Designing a nanobody against a bacterial HNH endonuclease motif protein

The starting design is a nanobody that lies across a loop and neighbouring helices of its target, a bacterial protein containing an HNH endonuclease signature motif. All structures and binding effects described here are computed, and none has been measured in a laboratory.

Target sequence: MRSKNKPAPTKAEKAHADRLASMACVVCGSPGPSTVHHIKQRSFWYCVPLCQDCHQGPMLGIHGQKRAWTLAKMDETDALAATIERLNG

Starting nanobody: QVQLQESGGGLVQTGGSLRLSCKASGRTISDFTMAWSRQAPGKQREFVASIMHIGGYTYYSGSVKGRFTVSRDNAKETVYLQMNDLKPEDSAVYYCAATEYDPRRGYYSDKVYWGRGTQVTVSS

A model of the two together, with the target as the first chain:
């Protein structure tokens, strides 16, 4: 029987996610709260703040047609760089 | 450096309509995503709608989608929120917000400028 214990984020990883969730969407600029998009699964650090539409929207979102990302001339690496700059600036 | 002033709030009956305006000064809004959020007494501020700095793309919370329309007129430095089919749960102070796109860096700043708010009260 598989254990129900899964790796949980550390206190620092939770604080990181909470900080990002309070930010404006890095793609479209909508004010927070934002969803936290994990660029790489299971990485609690490899993430960016996105509004629902830029995250999940069928036309605008990274999981759909990516139109908001195309307009911003931004890919996930650009979004991560922008997020890091916000955290340090 | 951006000053935002909301207007158009007031008392309206359930099922009615209001149009909010937000006038920006100090800077042009052409490089800003403009947004509306609201806060009811005893509740946290929640996102309502936004319109991107280019492309005319709009975003709505699920609670207002289909009833509210956000638009902008950059020549007038103004953003609007058309609110139709109003419900008592829409009663709140509505705040205009602006988030600057930095074209040199190619992304939006984390700084959000907020207006002072305008009261909307929807009676049963």
């Amino acid at each position: 029987m598989r254990s129900k214990n899964k790796p949980a984020p550390t206190k620092a990883e939770k604080a990181h996610a909470d900080r990002l969730a309070s930010m404006a969407c890095v793609v479209c600029g909508s004010p927070g709260p934002s969803t936290v998009h994990h660029i790489k699964q299971r990485s609690f650090w490899y993430c960016v703040p996105l509004c629902q539409d830029c995250h999940q929207g069928p036309m605008l979102g990274i999981h759909g047609q990516k139109r908001a990302w195309t307009l911003a001339k931004m890919d996930e690496t650009d979004a991560l760089a922008a997020t890091i700059e916000r955290l340090n600036g | 450096q951006v000053q935002l002033q909301e207007s158009g709030g007031g008392l309206v009956q359930t099922g009615g309509s209001l149009r909010l305006s937000c006038k920006a000064s100090g800077r042009t809004i052409s490089d800003f995503t403009m947004a509306w959020s609201r806060q009811a007494p005893g509740k946290q501020r929640e996102f309502v709608a936004s319109i991107m700095h280019i492309g005319g793309y709009t975003y709505y919370s699920g609670s207002v989608k289909g009833r509210f329309t956000v638009s902008r007129d950059n020549a007038k430095e103004t953003v609007y929120l058309q609110m139709n089919d109003l419900k008592p749960e829409d009663s709140a102070v509505y705040y205009c917000a602006a988030t600057e796109y930095d074209p040199r860096r190619g992304y939006y700043s984390d700084k959000v400028y907020w207006g002072r708010g305008t009261q909307v009260t929807v009676s049963s």

Numbering runs sequentially along each chain, without an antibody scheme, and every mutation is in the nanobody. The binder's Thr33 (CDR1), Thr99 and Tyr108 (both CDR3) hydrogen-bond to the target's loop backbone at Cys28 and Gly29, while its Ala35, Ala97, Val112 and Trp114 surround target Pro31. On one flank, CDR2 reaches target Ser30, Leu60 and Leu71. On the other, CDR3 meets a target helix bearing Ala82, Glu85 and Arg86. Each mutant is compared with the baseline, the best design so far, which at first is this one.

Problem 1. What does Tyr57Gln, in CDR2, do to predicted binding? Solution. It improves it. Tyrosine rests against target Leu71, whereas glutamine touches both Leu71 and Leu60. The slimmer, more flexible side chain probably fits better between the two leucines. This mutant becomes the baseline.

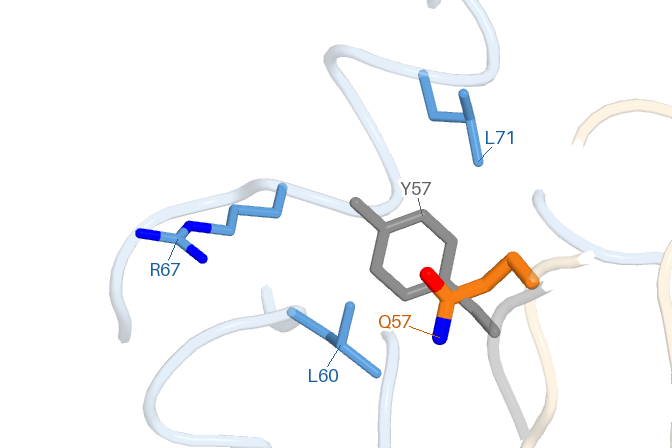
Tyr57Gln beside target Leu60, Arg67 and Leu71, with the old side chain in gray, the new one in orange and target residues in blue. In every panel, a dashed line is a polar contact in that particular model; the text counts only contacts that most of the models share.

Problem 2. How does Thr33Ile, in CDR1, fare? Solution. The mutant is much less likely to bind, by the model. Threonine hydrogen-bonds to the backbone of target Cys28 and lies against Gly29, while the mutant cannot be placed on the target with confidence. Isoleucine keeps the branched shape but adds bulk and lacks the hydroxyl, and either could upset so close a fit. Thr33 stays.

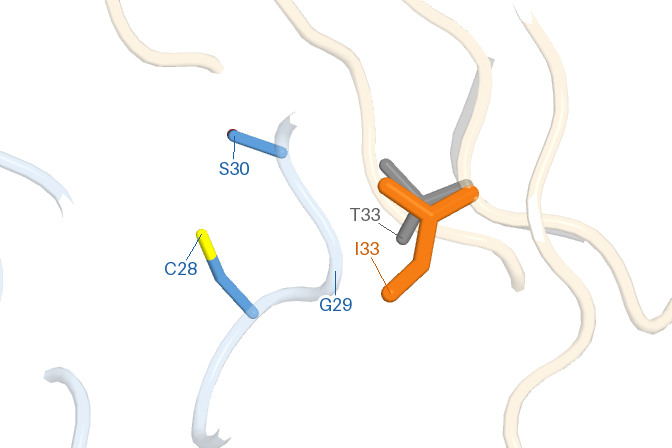
Thr33Ile laid onto the baseline's pose, near target Cys28, Gly29 and Ser30.

Problem 3. What follows from Tyr108Phe, in CDR3? Solution. Predicted binding is essentially unchanged. Both rings cover target Val27, Cys28 and Gly29, and both residues bond to target Arg86 through their own backbone. The tyrosine hydroxyl therefore seems dispensable here. With no gain, the baseline keeps Tyr108.

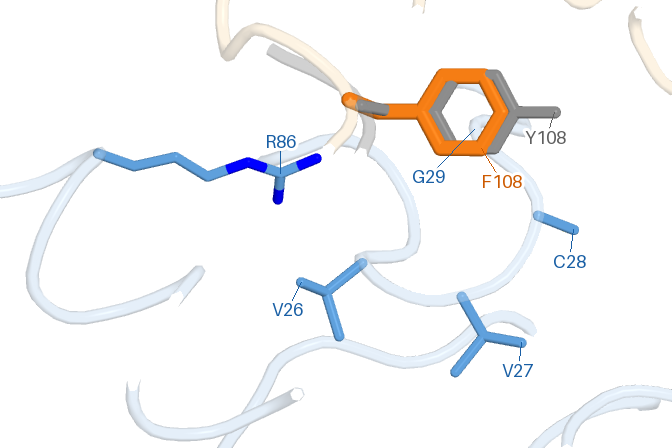
Tyr108Phe with target Val27, Cys28, Gly29 and Arg86.

Problem 4. What happens when Ala35Ile in CDR1 joins Tyr107Arg, Asp110Ala and Val112Leu in CDR3? Solution. Predicted binding is sharply reduced, and no reliable complex emerges. In the baseline, Ala35 and Val112 touch target Pro31, Tyr107 meets target Ala82 and Glu85, and Asp110 meets target Met23 and Arg86. Enlarging two residues beside the proline may crowd it, but no single mutation can be blamed. All four are dropped.

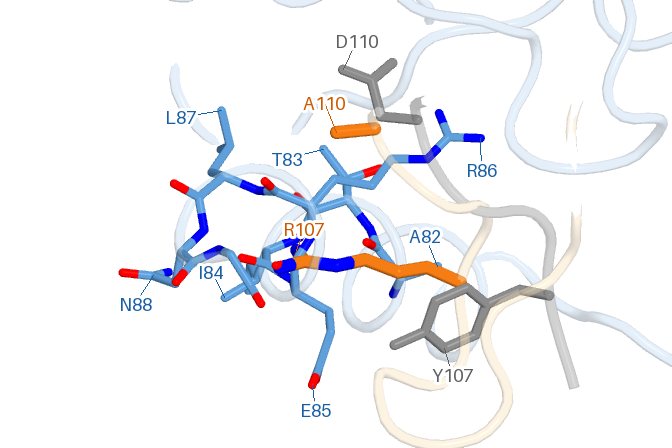
Tyr107Arg and Asp110Ala laid onto the baseline's pose, near target Ala82, Glu85 and Arg86.

Problem 5. How does Tyr108Ile compare with the baseline? Solution. It is far inferior by the score. Tyrosine spreads over target Val27 to Gly29, whereas the isoleucine mutant has no dependable binding position. Since phenylalanine is tolerated, the loop appears to want a flat ring, which a branched hydrophobic side chain cannot mimic. The baseline stands.

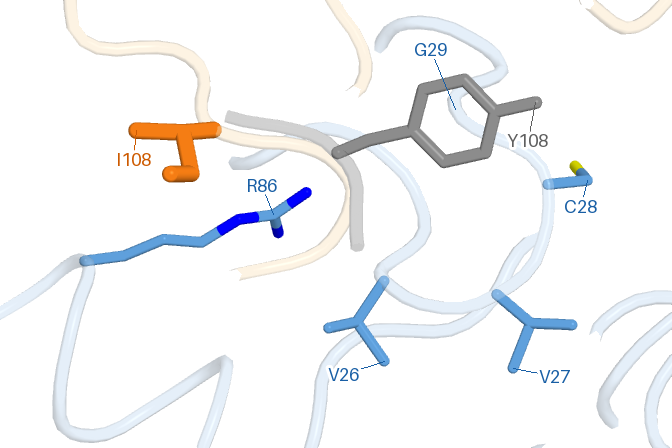
Tyr108Ile laid onto the baseline's pose, by target Val27, Cys28, Gly29 and Arg86.

Problem 6. What is the effect of Met52Tyr, in CDR2? Solution. It is expected to hurt. Methionine touches target Cys28, and tyrosine keeps that contact while also reaching Leu71, so the contacts alone do not explain the decline. A rigid ring may adapt to this spot less well than a flexible chain. Met52 is retained.

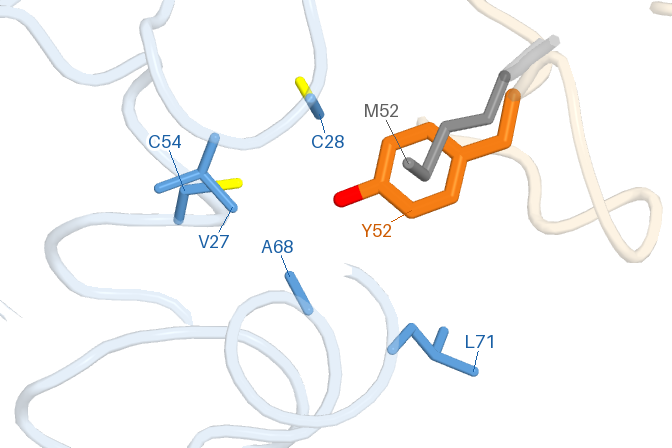
Met52Tyr among target Cys28, Ala68 and Leu71.

Problem 7. How do Tyr107Asn and Tyr108Phe perform together in CDR3? Solution. The pair is less likely to bind, by the model. Asn107 keeps the contact with target Ala82 and loses Glu85, bonding instead to target Arg86 and the Val26 backbone. Phe108 retains target Cys28, Gly29 and the bond to Arg86 but leaves Val27. The backbone of binder Tyr60 also gains a bond to target Asp53. As Tyr108Phe alone is neutral, the asparagine or the pairing is implicated, with the new bonds perhaps failing to repay the lost packing. The pair is set aside.

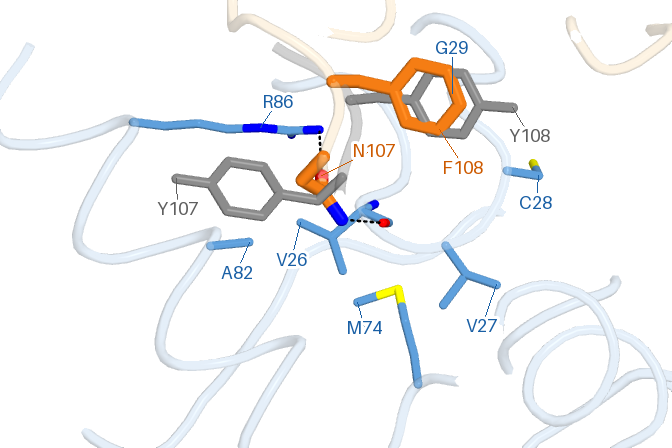
Tyr107Asn and Tyr108Phe with target Val26, Cys28, Gly29, Ala82 and Arg86.

Problem 8. What comes of Ser50His with Gln57Tyr, both in CDR2? Solution. Predicted binding is reduced. Histidine preserves serine's hydrogen bond to target Ser30 and also presses against it. Tyr57 keeps target Leu71 and gains a bond to Arg67, but gives up Leu60. Binder Ile54 reaches target Leu71, while binder Phe47 loses target Ser30 and binder Tyr59 loses target Cys28 and Cys54. The larger side chains may displace their neighbours, although undoing Tyr57Gln could explain the decline by itself. Neither is kept.

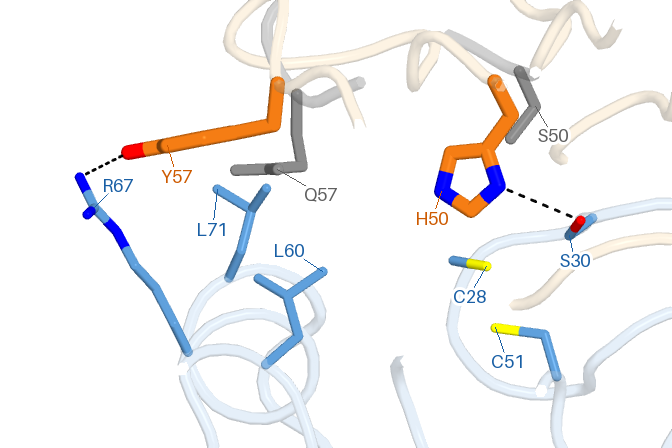
Ser50His and Gln57Tyr near target Ser30, Leu60, Arg67 and Leu71.

Problem 9. What does Tyr107Arg do on its own? Solution. The mutant is about level with the baseline by the score. Both side chains touch target Ala82, and arginine replaces the ring's packing on target Glu85 with a salt bridge. This looks like an even trade, perhaps because a charge pair must compete with water. It also suggests that this mutation alone does not explain Problem 4. The baseline is unchanged.

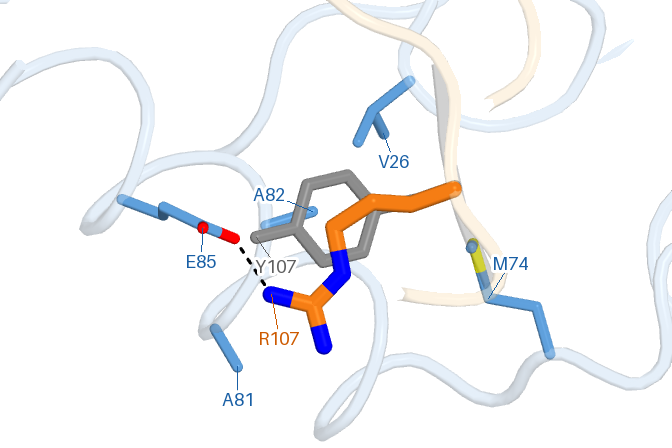
Tyr107Arg next to target Ala82 and Glu85.

Problem 10. How does Tyr59Phe in CDR2 fare alongside Tyr107Val, Tyr108Lys and Ser109Tyr in CDR3? Solution. The set is expected to hurt badly, and its placement on the target is uncertain. Baseline Tyr59 touches target Cys28, Cys51, Asp53, Cys54 and Leu60. Tyr107 lies on the target helix, Tyr108 covers the loop, and the Ser109 backbone bonds to target Arg86. Putting a charged chain in place of the ring at 108 is a plausible cause, though it is not isolated. The set is discarded.

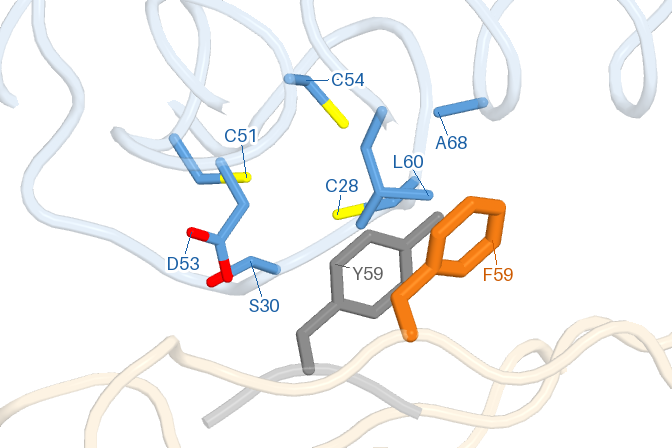
Tyr59Phe with target Cys28, Cys51, Asp53, Cys54 and Leu60.

Problem 11. What is the result of Thr33Asn? Solution. Predicted binding falls steeply. Threonine's bond to the target Cys28 backbone and its contact with Gly29 give way to a complex too uncertain to interpret. Asparagine can form hydrogen bonds, so polarity alone seems insufficient. Taken with isoleucine, this points to threonine's particular size and hydroxyl position. Thr33 remains.

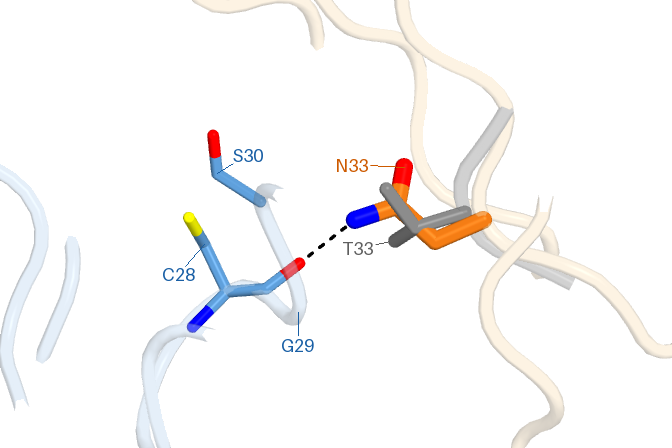
Thr33Asn beside target Cys28, Gly29 and Ser30.

Problem 12. What do Tyr59Ser in CDR2 and Gly106Tyr in CDR3 do together? Solution. This mutant is more likely to bind, by the model. Serine gives up tyrosine's broad contacts but still touches target Asp53 and now hydrogen-bonds to it. Binder Met52 gains target Ala68 and Leu71, while position 106 only grazes target Met74 both before and after. Removing the ring at 59 may let CDR2 settle closer, but the credit cannot be divided. Both mutations enter the baseline.

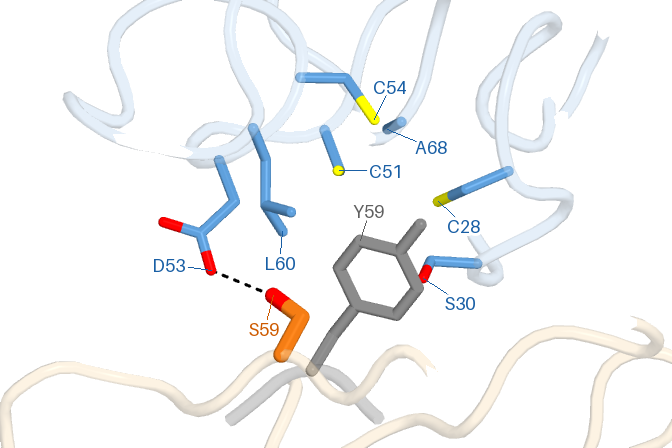
Tyr59Ser near target Cys28, Asp53, Cys54 and Leu60.

Problem 13. How do Gln57Tyr and Ser59Tyr affect this baseline? Solution. Predicted binding is greatly reduced. Gln57 now touches target Leu60, Arg67 and Leu71 and bonds to Arg67; tyrosine keeps that bond and Leu71 but loses Leu60. Tyr59 exchanges the bond to target Asp53 for contact with Cys28 and Leu60, and binder Met52 loses target Ala68. Tyr106 is still present, so the smaller polar CDR2 residues appear to matter as a pair. Gln57 and Ser59 stay.

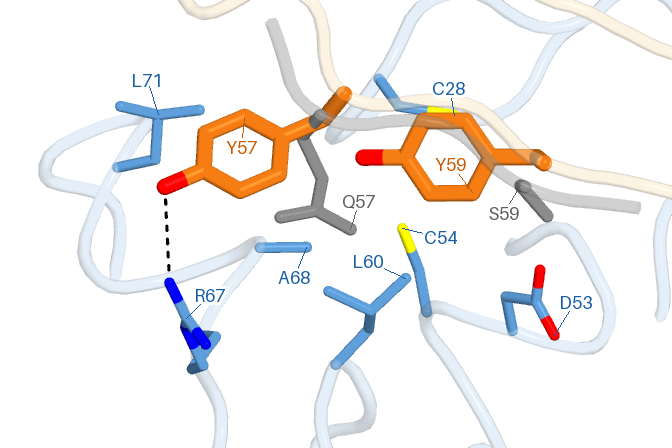
Gln57Tyr and Ser59Tyr with target Cys28, Asp53, Leu60, Arg67 and Leu71.

Problem 14. What happens with Gln57Ala and Ser59Gly in CDR2 plus Thr99Phe and Tyr108Leu in CDR3? Solution. The mutant is far inferior by the score and has no trustworthy docked position. It removes the side chains that bond to target Arg67 and Asp53, the threonine that bonds to the target Gly29 backbone, and the ring over target Val27 to Gly29. Any of these losses could contribute. None of the mutations is carried forward.

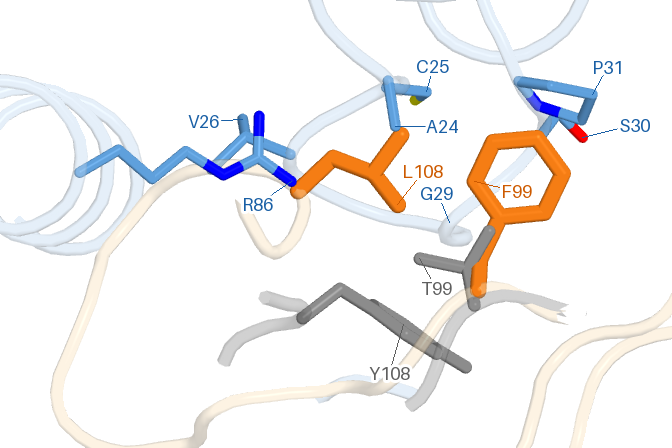
Thr99Phe and Tyr108Leu laid onto the baseline's pose, by target Gly29, Ser30, Pro31 and Arg86.

Problem 15. How do Asp31Asn in CDR1, Thr58Pro in CDR2, and Tyr107Asn and Tyr108Phe in CDR3 perform as a group? Solution. They are expected to help. Binder position 31 has no lasting target contact in either form, and 58 only brushes target Leu60. Asn107 keeps tyrosine's contact with target Ala82 and its bond to Glu85, and adds a bond to the Ala82 backbone. Phe108 holds target Cys28 and Gly29 but loses Val27 and the bond to Arg86. Binder Ile54 gains target Leu71, while binder Ser50 loses its bond to target Ser30 and binder Asp110 eases off target Arg86. The same CDR3 pair is unfavorable in Problem 7, so context seems decisive. Asparagine's different bonding, or a CDR2 stiffened by proline, could contribute, but neither is isolated. All four join the baseline.

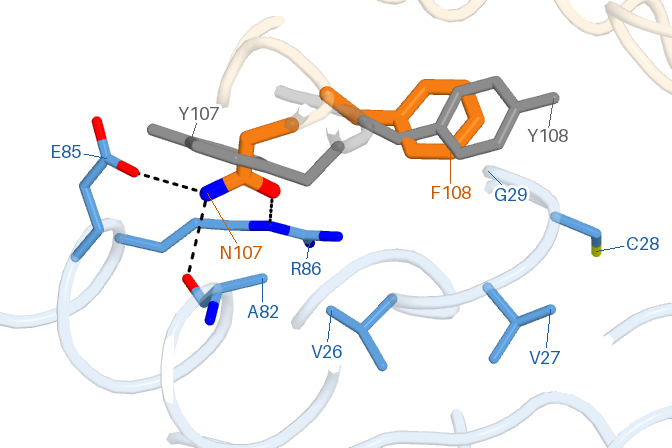
Tyr107Asn and Tyr108Phe with target Cys28, Gly29, Ala82, Glu85 and Arg86.

Problem 16. What follows from Gln57Tyr, Asn107Tyr and Phe108Tyr, together with Val112Thr in CDR3? Solution. The mutant is much less likely to bind, by the model. Tyr57 keeps target Leu60 but loses Leu71 and the bond to Arg67. Tyr107 touches target Ala82 and Glu85 without asparagine's bonds, and Thr112 only skims target Ala24 and Pro31, where valine sits against Pro31. Tyr108 gains target Val27 and bonds to Arg86 and the Cys28 backbone, and binder Ser50 and Asp110 recover their contacts. These gains apparently do not offset the losses, so the baseline holds.

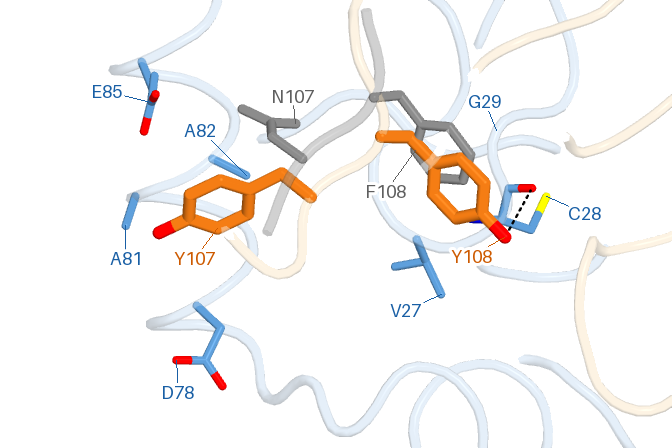
Asn107Tyr and Phe108Tyr near target Val27, Cys28, Gly29, Ala82 and Glu85.

Problem 17. How does the combination of Ser59Gly, Asn107Tyr, Phe108Thr and Asp110Asn fare? Solution. Predicted binding is severely reduced, with no convincing complex. The mutations remove the serine that bonds to target Asp53, the asparagine that bonds to target Ala82 and Glu85, and the ring on target Cys28 and Gly29. Asp110 hardly touches target Arg86 to begin with. The result fits a need for a ring at 108 without proving it. All four are rejected.

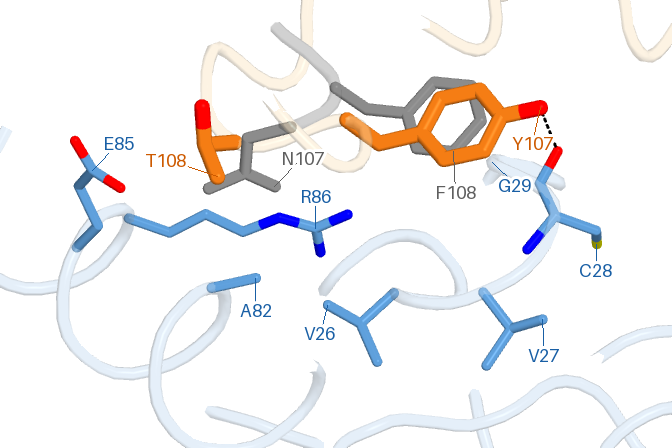
Asn107Tyr and Phe108Thr beside target Cys28, Gly29, Ala82 and Glu85.

Problem 18. What does Thr33Ile do in the present baseline? Solution. It is again expected to hurt greatly. Threonine bonds to the target Cys28 backbone and nestles against Cys28 and Gly29, while the isoleucine mutant cannot be reliably positioned. The gains elsewhere do not seem to relax the need for this small hydroxyl-bearing residue. Thr33 is kept.

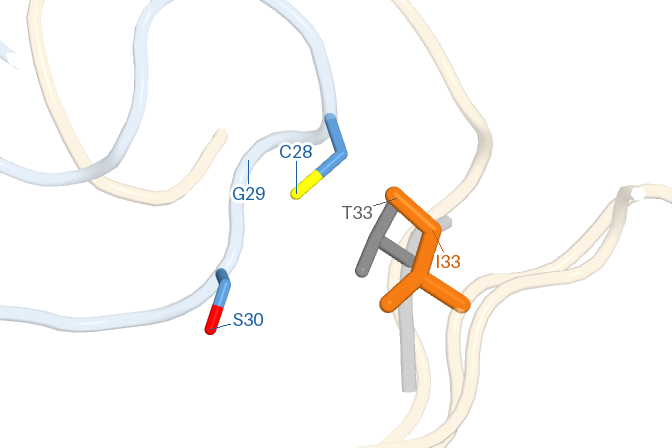
Thr33Ile with target Cys28, Gly29 and Ser30.

The best design overall is the mutant of Problem 15, which carries Asp31Asn, Tyr57Gln, Thr58Pro, Tyr59Ser, Gly106Tyr, Tyr107Asn and Tyr108Phe. It is far superior to the start by the score, and its interface is predicted with confidence.

Final nanobody: QVQLQESGGGLVQTGGSLRLSCKASGRTISNFTMAWSRQAPGKQREFVASIMHIGGQPSYSGSVKGRFTVSRDNAKETVYLQMNDLKPEDSAVYYCAATEYDPRRYNFSDKVYWGRGTQVTVSS

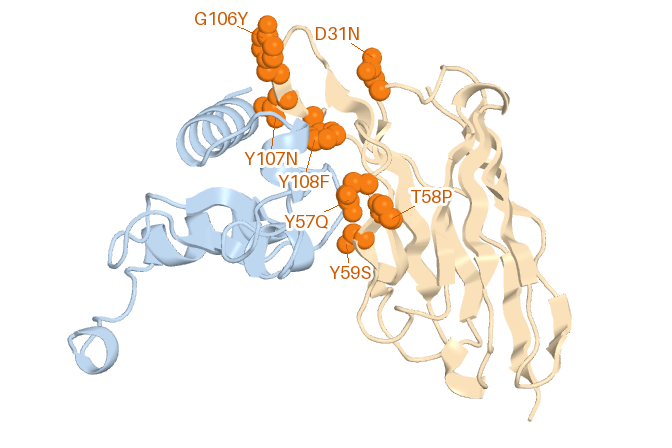
The whole final complex, with the target in pale blue, the binder in pale orange and side chains that differ from the start as orange spheres.

The predictions favor a binder that grips the target's Cys28 and Gly29 closely. That means threonine at binder position 33 and an aromatic ring, phenylalanine or tyrosine, at 108, with Thr99 bonding to the Gly29 backbone. Binder Ala35, Val112 and Trp114 enclose target Pro31, although neither they nor Thr99 are tested singly.

On the CDR2 flank, the predictions favor flexible or small side chains: methionine at 52 against target Cys28, Ala68 and Leu71, glutamine at 57 reaching target Leu60, Arg67 and Leu71, and serine at 59 bonding to target Asp53. On the other flank, binder Arg105 pairs with target Glu85, and position 107 accepts tyrosine or arginine, or asparagine in a suitable context. The changes to avoid, by the model, are replacing Thr33, losing the ring at 108, and placing tyrosine at 52, at 57, or at 57 and 59 together.